User: The target is the bacterial cold shock-like protein CspA: MPSGTVKWFNDAKGFGFIQPDGGGADAFAHFSAIQAEGFKTLKEGARVEFELAEGAKGMMAMNIRPDPNTDTQAETSASPTAETGP

The starting antibody Fv is: VH: QVQLVESGGGVVRPGRSLRLSCAASGFIDIFDFFNWVRQAPGKGLEWVAYIFLIGSEKYYRDSVKGRFTISRDDSKNTLYLQMNSLRTEDTAVYYCAREEFTVPEGEPELIGFNVWGLGTTVTVSS VL: DIVMTQSPLSLSVTPGEPASISCRSSQSLRISSRYSMLDWYLQKPGHSPQLLIYLGSKRASGVPDRFSGSGSGTEYTLKISRVEAEDVGVYYCMQNLQISDTFGQGTKLEIK

Predicted starting complex, target first:
């Protein structure tokens, strides 16, 4: 699952960019792709997980959600069952 | 290279309608914003409306809300500005302008209005 | 709406000398620690406007390096280090932080 860091987000216009980990082109982030309750926004420097989709000129971020360890978000669900390796 | 050509201007009386067209030659990206910007004779630039192609979001300056409608026809690579209930203060040269994202080698940026048409003139007078 | 105020409204410059145009906004235009949503445009006589500077300080493609933009928050400056005859025209700042984009009044630059 791709992760990255929010480069900037314009709250008034509802879009911004995420820098994926490991380099590569920044991903376009539209507010409608943010998986959050309440006002949908991203803060500069926030850690996020997302899915990449290819657009005509570049990558779009889909199903954007905060990294569970960021200060900007509380945990949203109970933990699933822990997994053990084979 | 993208080029923009406006058309549909003319001389009309107050209360009438005009439809402006902005034909784009070249590629239109869903990340792009298209704007109408106007300039009254001897005056400065004034933003009128934009459409954000991803999500089809449309926005207008307050003085034209309810009278003007921006739209697009993707099959013709053309944007429109339908102007109803025209007033003398709408007299201006109307420009179509493209605001685009570039995503070269990991540095996408919102580049301001980097492509402009030549303008089309609207005159509203009795 | 964010009000954009330019000064001076006109200036007359001897070729080869520097010029400076200021732009103030009624609210901060910062979008991040590095960027402001502020553009500069030049409209030469008889032409459509052309982009000079975006994001507060980045030069658009093809713009000579004698043009530079600086500033943050509510105060921005366009500088021309050495004015040339081709720089004649009207300069506008514009904010695109809010939905209603707004331009300054324009600054007319003329050659003495």
């Amino acid at each position: 699952m791709p992760s990255g860091t929010v480069k900037w987000f314009n709250d008034a216009k509802g879009f911004g960019f995420i820098q994926p980990d490991g380099g590569g082109a920044d991903a376009f982030a539209h507010f409608s792709a943010i998986q959050a309750e309440g006002f949908k926004t991203l803060k500069e420097g926030a850690r996020v997980e997302f899915e990449l989709a290819e657009g005509a000129k570049g990558m779009m971020a889909m199903n954007i959600r905060p990294d569970p360890n960021t200060d900007t978000q509380a945990e949203t669900s109970a933990s699933p069952t822990a997994e053990t390796g084979p | 290279q993208v080029q923009l050509v406006e058309s549909g201007g003319g001389v009309v009386r107050p209360g009438r309608s005009l439809r402006l067209s902005c034909a784009a030659s070249g590629f239109i990206d869903i990340f792009d914003f298209f704007n109408w910007v106007r300039q009254a004779p001897g005056k400065g630039l004034e933003w009128v409306a934009y459409i954000f192609l991803i999500g089809s979001e449309k926005y207008y300056r307050d003085s034209v809300k309810g009278r003007f409608t921006i739209s697009r026809d993707d099959s013709k690579n053309t944007l429109y500005l339908q102007m109803n209930s025209l007033r003398t203060e709408d007299t201006a040269v109307y420009y179509c302008a493209r605001e685009e994202f570039t995503v070269p080698e990991g540095e996408p940026e919102l580049i301001g209005f980097n492509v402009w048409g030549l303008g089309t003139t609207v005159t509203v007078s009795s | 709406d964010i009000v954009m105020t330019q000064s001076p409204l006109s200036l007359s410059v001897t070729p080869g000398e520097p010029a400076s145009i200021s732009c103030r906004s009624s609210q901060s235009l910062r979008i991040s620690s590095r960027y402001s949503m502020l553009d500069w445009y030049l409209q030469k006589p008889g032409h459509s406007p052309q982009l000079l500077i975006y994001l507060g300080s980045k030069r658009a493609s093809g713009v000579p390096d004698r043009f530079s933009g600086s500033g943050s928050g509510t105060e921005y400056t366009l500088k021309i280090s050495r004015v040339e005859a081709e720089d004649v025209g009207v300069y506008y700042c514009m904010q695109n932080l809010q939905i209603s984009d707004t331009f300054g009044q324009g600054t007319k630059l003329e050659i003495k």

Every structure and binding outcome here is a prediction from a modeled interface, not a measurement.

The first design carries H:F31Y, H:E57H and L:S33D (each chain is numbered sequentially, with H: for heavy, L: for light and no prefix for the target). I need a binder at least as good as the starting baseline. Does this clear that bar?

Advisor: No, it is predicted to fall short. In the baseline, H:F31 in CDR-H1 rests against F28 and M60, H:E57 in CDR-H2 hydrogen-bonds to H30, and L:S33 in CDR-L1 hydrogen-bonds to E44. Aspartate might repel E44, but the variant has no reliable pose, and no single mutation can be blamed.

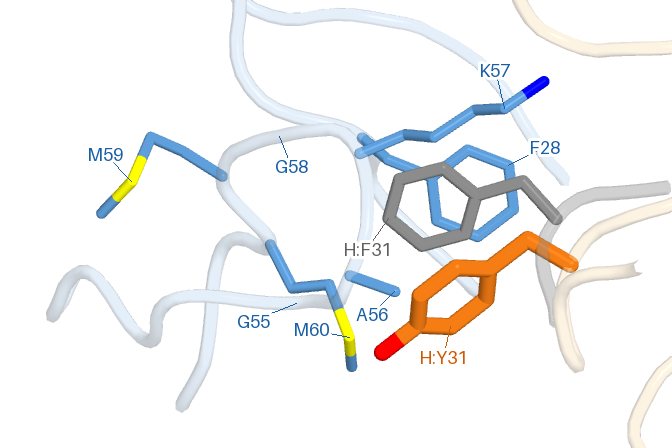
H:F31Y is overlaid on the earlier pose near F28 and M60, with the old side chain gray, the new one orange and target residues blue. The close-ups each come from a single predicted structure, whose polar contacts are dashed; the text counts only contacts that most of the models share.

User: True or false: H:G106K, L:Y35W and L:N96F would cost some binding.

Advisor: True, predicted binding drops. H:G106 in CDR-H3 only grazes D26, as L:Y35 in CDR-L1 does K7 and W8, while L:N96 in CDR-L3 has a backbone hydrogen bond with K13. The larger replacements may crowd the interface, though their placement is uncertain.

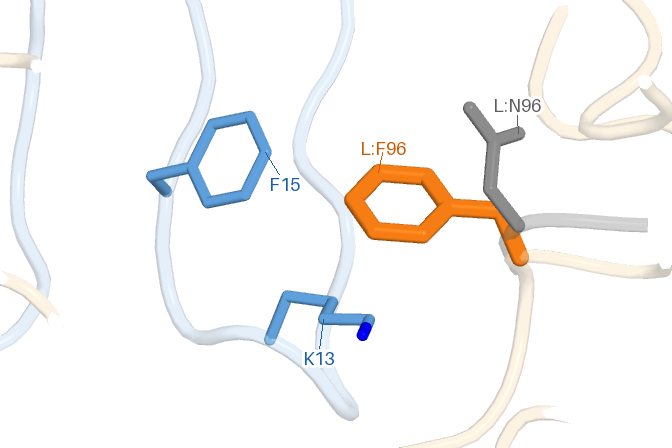
L:N96F is shown with K13 and F15.

User: Is H:E57M likely to strengthen binding?

Advisor: No, it is expected to weaken it. Methionine lacks the carboxylate that hydrogen-bonds to H30. No dependable pose emerges, but the result suggests that this polar contact matters.

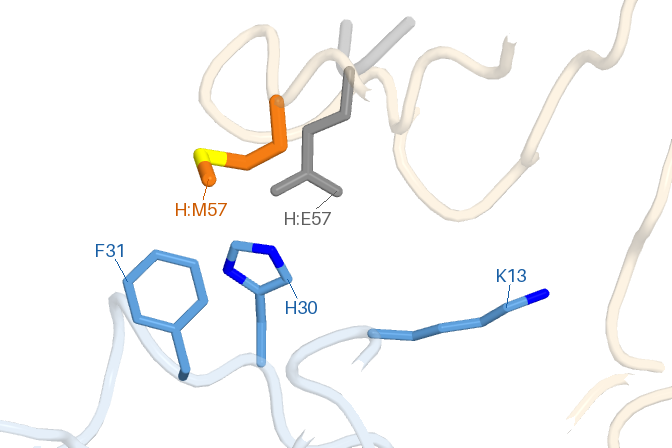
H:E57M is shown with K13, H30 and F31 of the target.

User: Does a design with H:Y50N, H:G106N and L:Y35N at least equal the baseline?

Advisor: No, its modeled binding is weaker. H:Y50 in CDR-H2 lies against K13, while the other two positions only skim the target. Losing aromatic surface could be the cost, but the mutations come together and the new pose is unresolved.

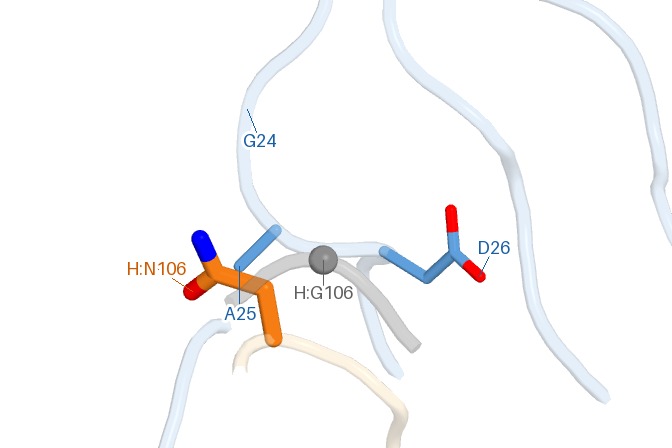
H:G106N is shown with G24, A25 and D26.

User: True or false: H:F31N would sacrifice binding.

Advisor: False; predicted binding is about the same. Asparagine only brushes F28 and M60, where phenylalanine packs against them, so that packing appears dispensable here. With no gain, the baseline stays.

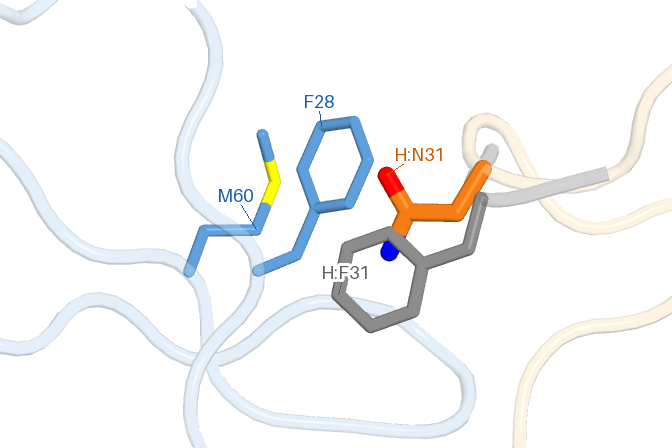
H:F31N is shown near F28 and M60, with the old binder overlaid on the new pose.

User: Is H:E57L likely to improve binding?

Advisor: No, the prediction is weaker binding. Leucine's side chain cannot hydrogen-bond to H30, and the complex cannot be placed with confidence. As with methionine, a hydrophobic group seems a poor substitute for glutamate beside this histidine.

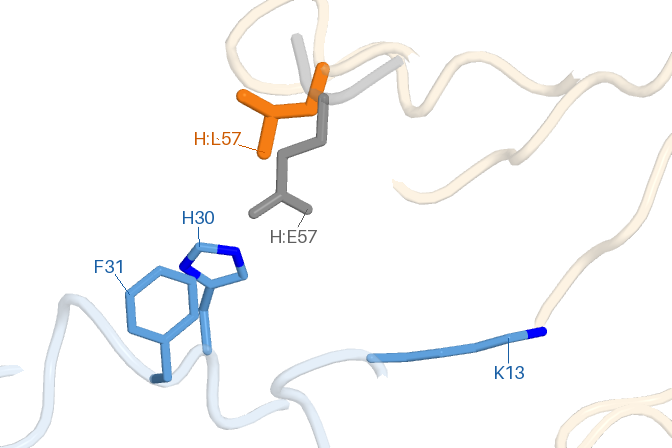
H:E57L is overlaid on the earlier pose near the target's K13, H30 and F31.

User: Does combining H:F31L, H:I54L and L:S33K meet the baseline's standard?

Advisor: Yes, it is predicted to roughly match it, and the baseline is kept. H:L31 preserves the packing on F28 and M60, while H:L54 in CDR-H2 trades those partners for H30. L:K33 loses serine's hydrogen bonds and merely skims E44, G85 and P86, forming no salt bridge. The pose also shifts, so gains and losses may be cancelling.

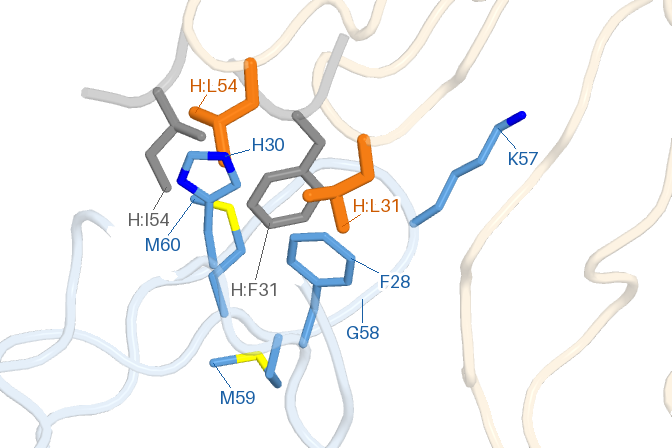
H:F31L and H:I54L are shown with F28, H30 and M60.

User: True or false: H:D29S, L:I31V and L:S33K would reduce binding.

Advisor: True, a loss is predicted. In the baseline, H:D29 in CDR-H1 sits against K57, L:I31 in CDR-L1 meets W8 and N10, and L:S33 bonds to E44. Removing a negative charge beside K57 may hurt, but without a trustworthy pose the cause stays open.

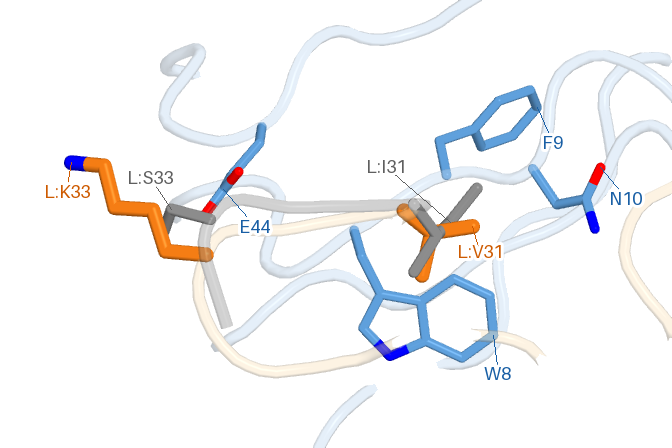
L:I31V and L:S33K are shown with W8, N10 and E44.

User: Are L:S33R, L:I99V and L:D101Y likely to strengthen binding?

Advisor: No, they are expected to weaken it. In CDR-L3, L:I99 has only glancing contact with A12 and K13, but L:D101 forms a salt bridge with K13 that tyrosine cannot supply. That loss, or disturbing the bonds from L:S33 to E44, could explain the result, though the new geometry is uncertain.

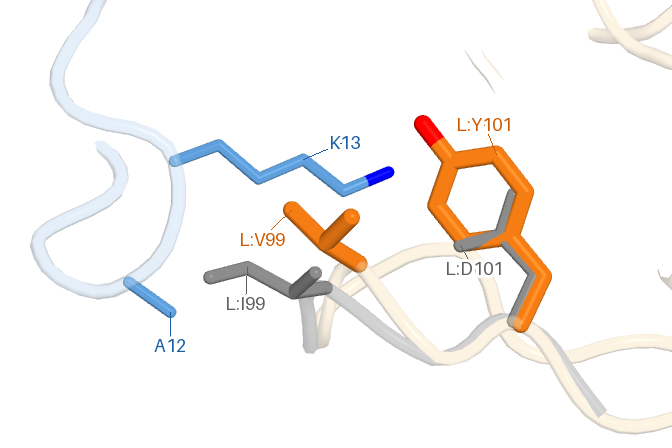
L:I99V and L:D101Y are overlaid on the earlier pose near A12 and K13.

User: I need at least the baseline's binding. Does H:V103W deliver?

Advisor: Yes, it is predicted to surpass it by far, and it becomes the baseline. Valine at this CDR-H3 position hardly reaches A25, D26 and K57. Tryptophan packs against F17, D26, F28, K57 and G58, and hydrogen-bonds to the D26 backbone. Its broad ring and NH donor probably suit an underfilled aromatic patch with a polar edge.

Nearby, H:P104 gains contact with K57 and H:P108 gains a backbone hydrogen bond with W8, while H:L110 loses its packing on F15.

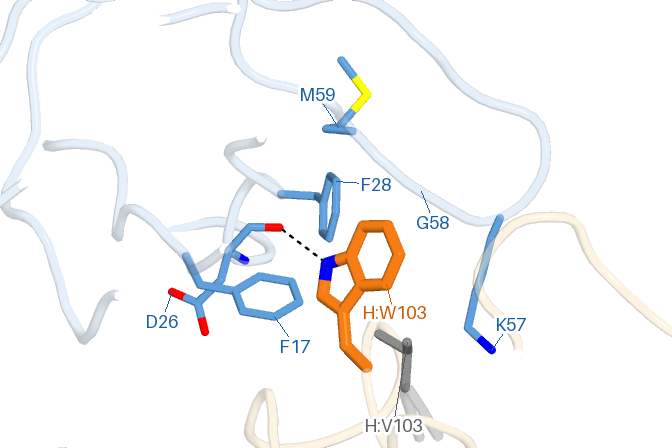
H:V103W is shown with F17, D26, F28 and K57, with the old binder overlaid on the new pose.

User: True or false: adding L:I31V, L:L97Y and L:I99R would cost binding.

Advisor: False; predicted binding improves, and all three join H:V103W in the baseline. L:V31 still meets W8 and N10. In CDR-L3, L:Y97 keeps the backbone hydrogen bond with N10 and adds packing on N10 and A12. Where L:I99 rests on A12, arginine hydrogen-bonds to that residue's backbone and lies along K13. Elsewhere, L:S32 gains contact with E44 and H:F52 loses contact with F15. Fuller coverage of the N10 to K13 stretch plausibly helps, but no mutation can be credited alone.

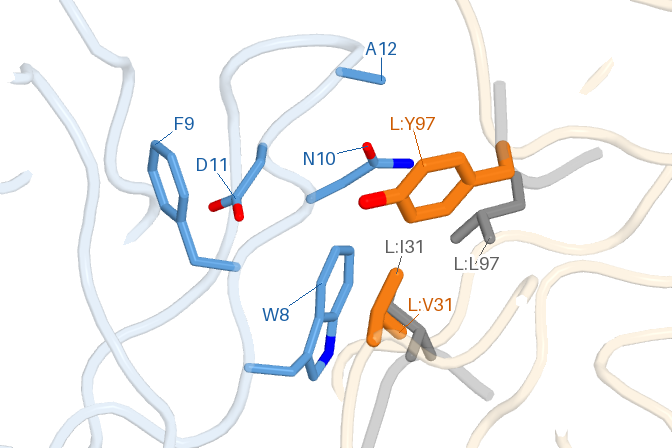
L:L97Y and L:I31V are shown with W8, N10 and A12.

User: Are H:D29Y, H:W103Y and L:Y97N likely to tighten binding?

Advisor: No, computed binding is far weaker. The mutations remove the salt bridge H:D29 now makes with K57, the tryptophan spanning F17 and F28, and the ring against N10 and A12. Tyrosine may be too small to replace tryptophan, but three changes and no credible pose leave that unproven.

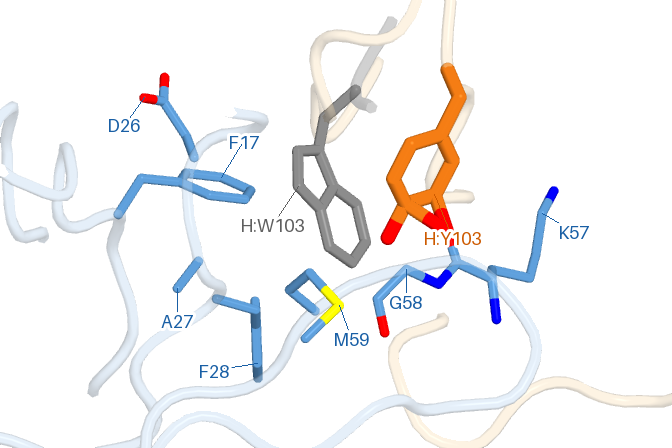
H:W103Y is shown with F17, D26, F28 and K57.

User: Does H:P108A clear the bar set by the baseline?

Advisor: No, it falls short in the prediction. This CDR-H3 proline contacts K7, F17 and D26 and has a backbone hydrogen bond with W8. Alanine keeps F17 and D26, loses K7, and bonds through its backbone to D26 instead. Although H:F101 picks up F28 and H:L110 picks up F15, proline's ring may offer a better fit and a stiffer loop.

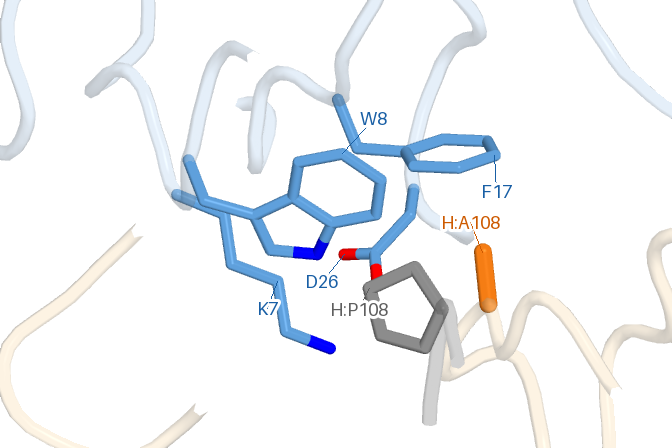
H:P108A is shown with K7, W8, F17 and D26.

User: True or false: H:W103S, L:V31G and L:S33N would give up binding.

Advisor: True, and the predicted loss is large. H:S103 retains only a backbone hydrogen bond with K57, L:G31 scarcely reaches W8 and N10, and L:N33 loses the bonds to E44. The pose shifts: H:D29 bonds to the K57 backbone, H:F31 moves from F28 and K57 to G55 and M59, and H:F33 leaves F15. Stripping contacts from both chains probably outweighs the new ones.

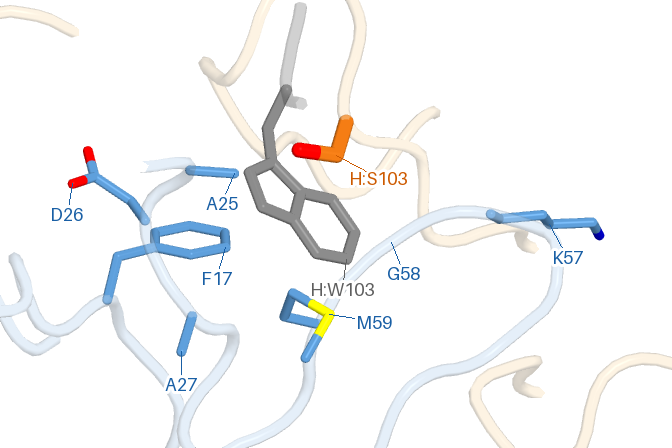
H:W103S is shown with F17, D26, K57 and G58.

User: Is H:L110Y likely to strengthen binding?

Advisor: No, it is predicted to weaken it greatly. This CDR-H3 leucine only grazes F15 in the baseline, so its contacts do not explain so large a drop. Tyrosine might crowd the interface or distort the loop, but there is no reliable pose to confirm either.

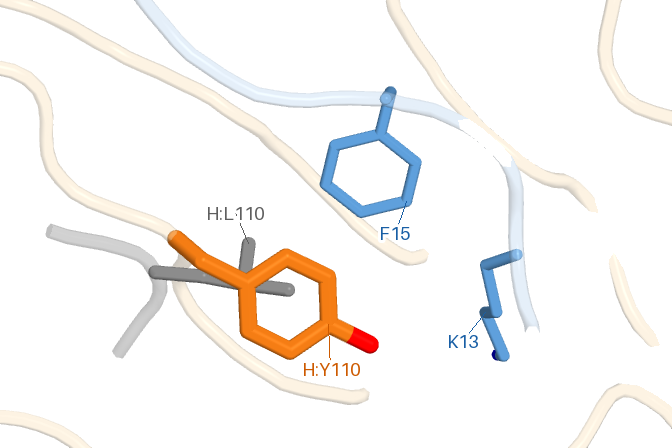
H:L110Y is shown with K13 and F15.

User: Which design is best overall?

Advisor: The one carrying H:V103W, L:I31V, L:L97Y and L:I99R, which has a confidently modeled interface and far better predicted binding than the start.

Its sequence is: VH: QVQLVESGGGVVRPGRSLRLSCAASGFIDIFDFFNWVRQAPGKGLEWVAYIFLIGSEKYYRDSVKGRFTISRDDSKNTLYLQMNSLRTEDTAVYYCAREEFTWPEGEPELIGFNVWGLGTTVTVSS VL: DIVMTQSPLSLSVTPGEPASISCRSSQSLRVSSRYSMLDWYLQKPGHSPQLLIYLGSKRASGVPDRFSGSGSGTEYTLKISRVEAEDVGVYYCMQNYQRSDTFGQGTKLEIK

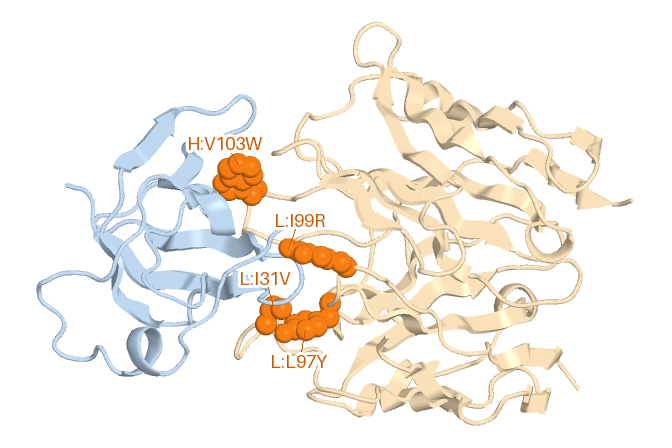
The final complex shows the target in pale blue and the binder in pale orange, with side chains that differ from the start as orange spheres.

User: What does this target want from a binder?

Advisor: The predictions most clearly favor tryptophan at H:103, covering F17, F28 and K57 while hydrogen-bonding to the D26 backbone, with proline at H:108. Around that aromatic center, they favor polar partners. Glutamate at H:57 for H30 has direct support, while the case for aspartates at H:29 and L:101, facing K57 and K13, rests on combined mutations. Along W8 to K13, they favor a group: compact, hydrophobic L:V31, aromatic L:Y97 and the long hydrogen-bond donor L:R99.

H:31 appears more forgiving, at least in the starting design. The predictions argue against hydrophobic replacements at H:57, alanine at H:108, tyrosine at H:110, and combinations that shrink H:W103 or remove the acids beside the target's lysines.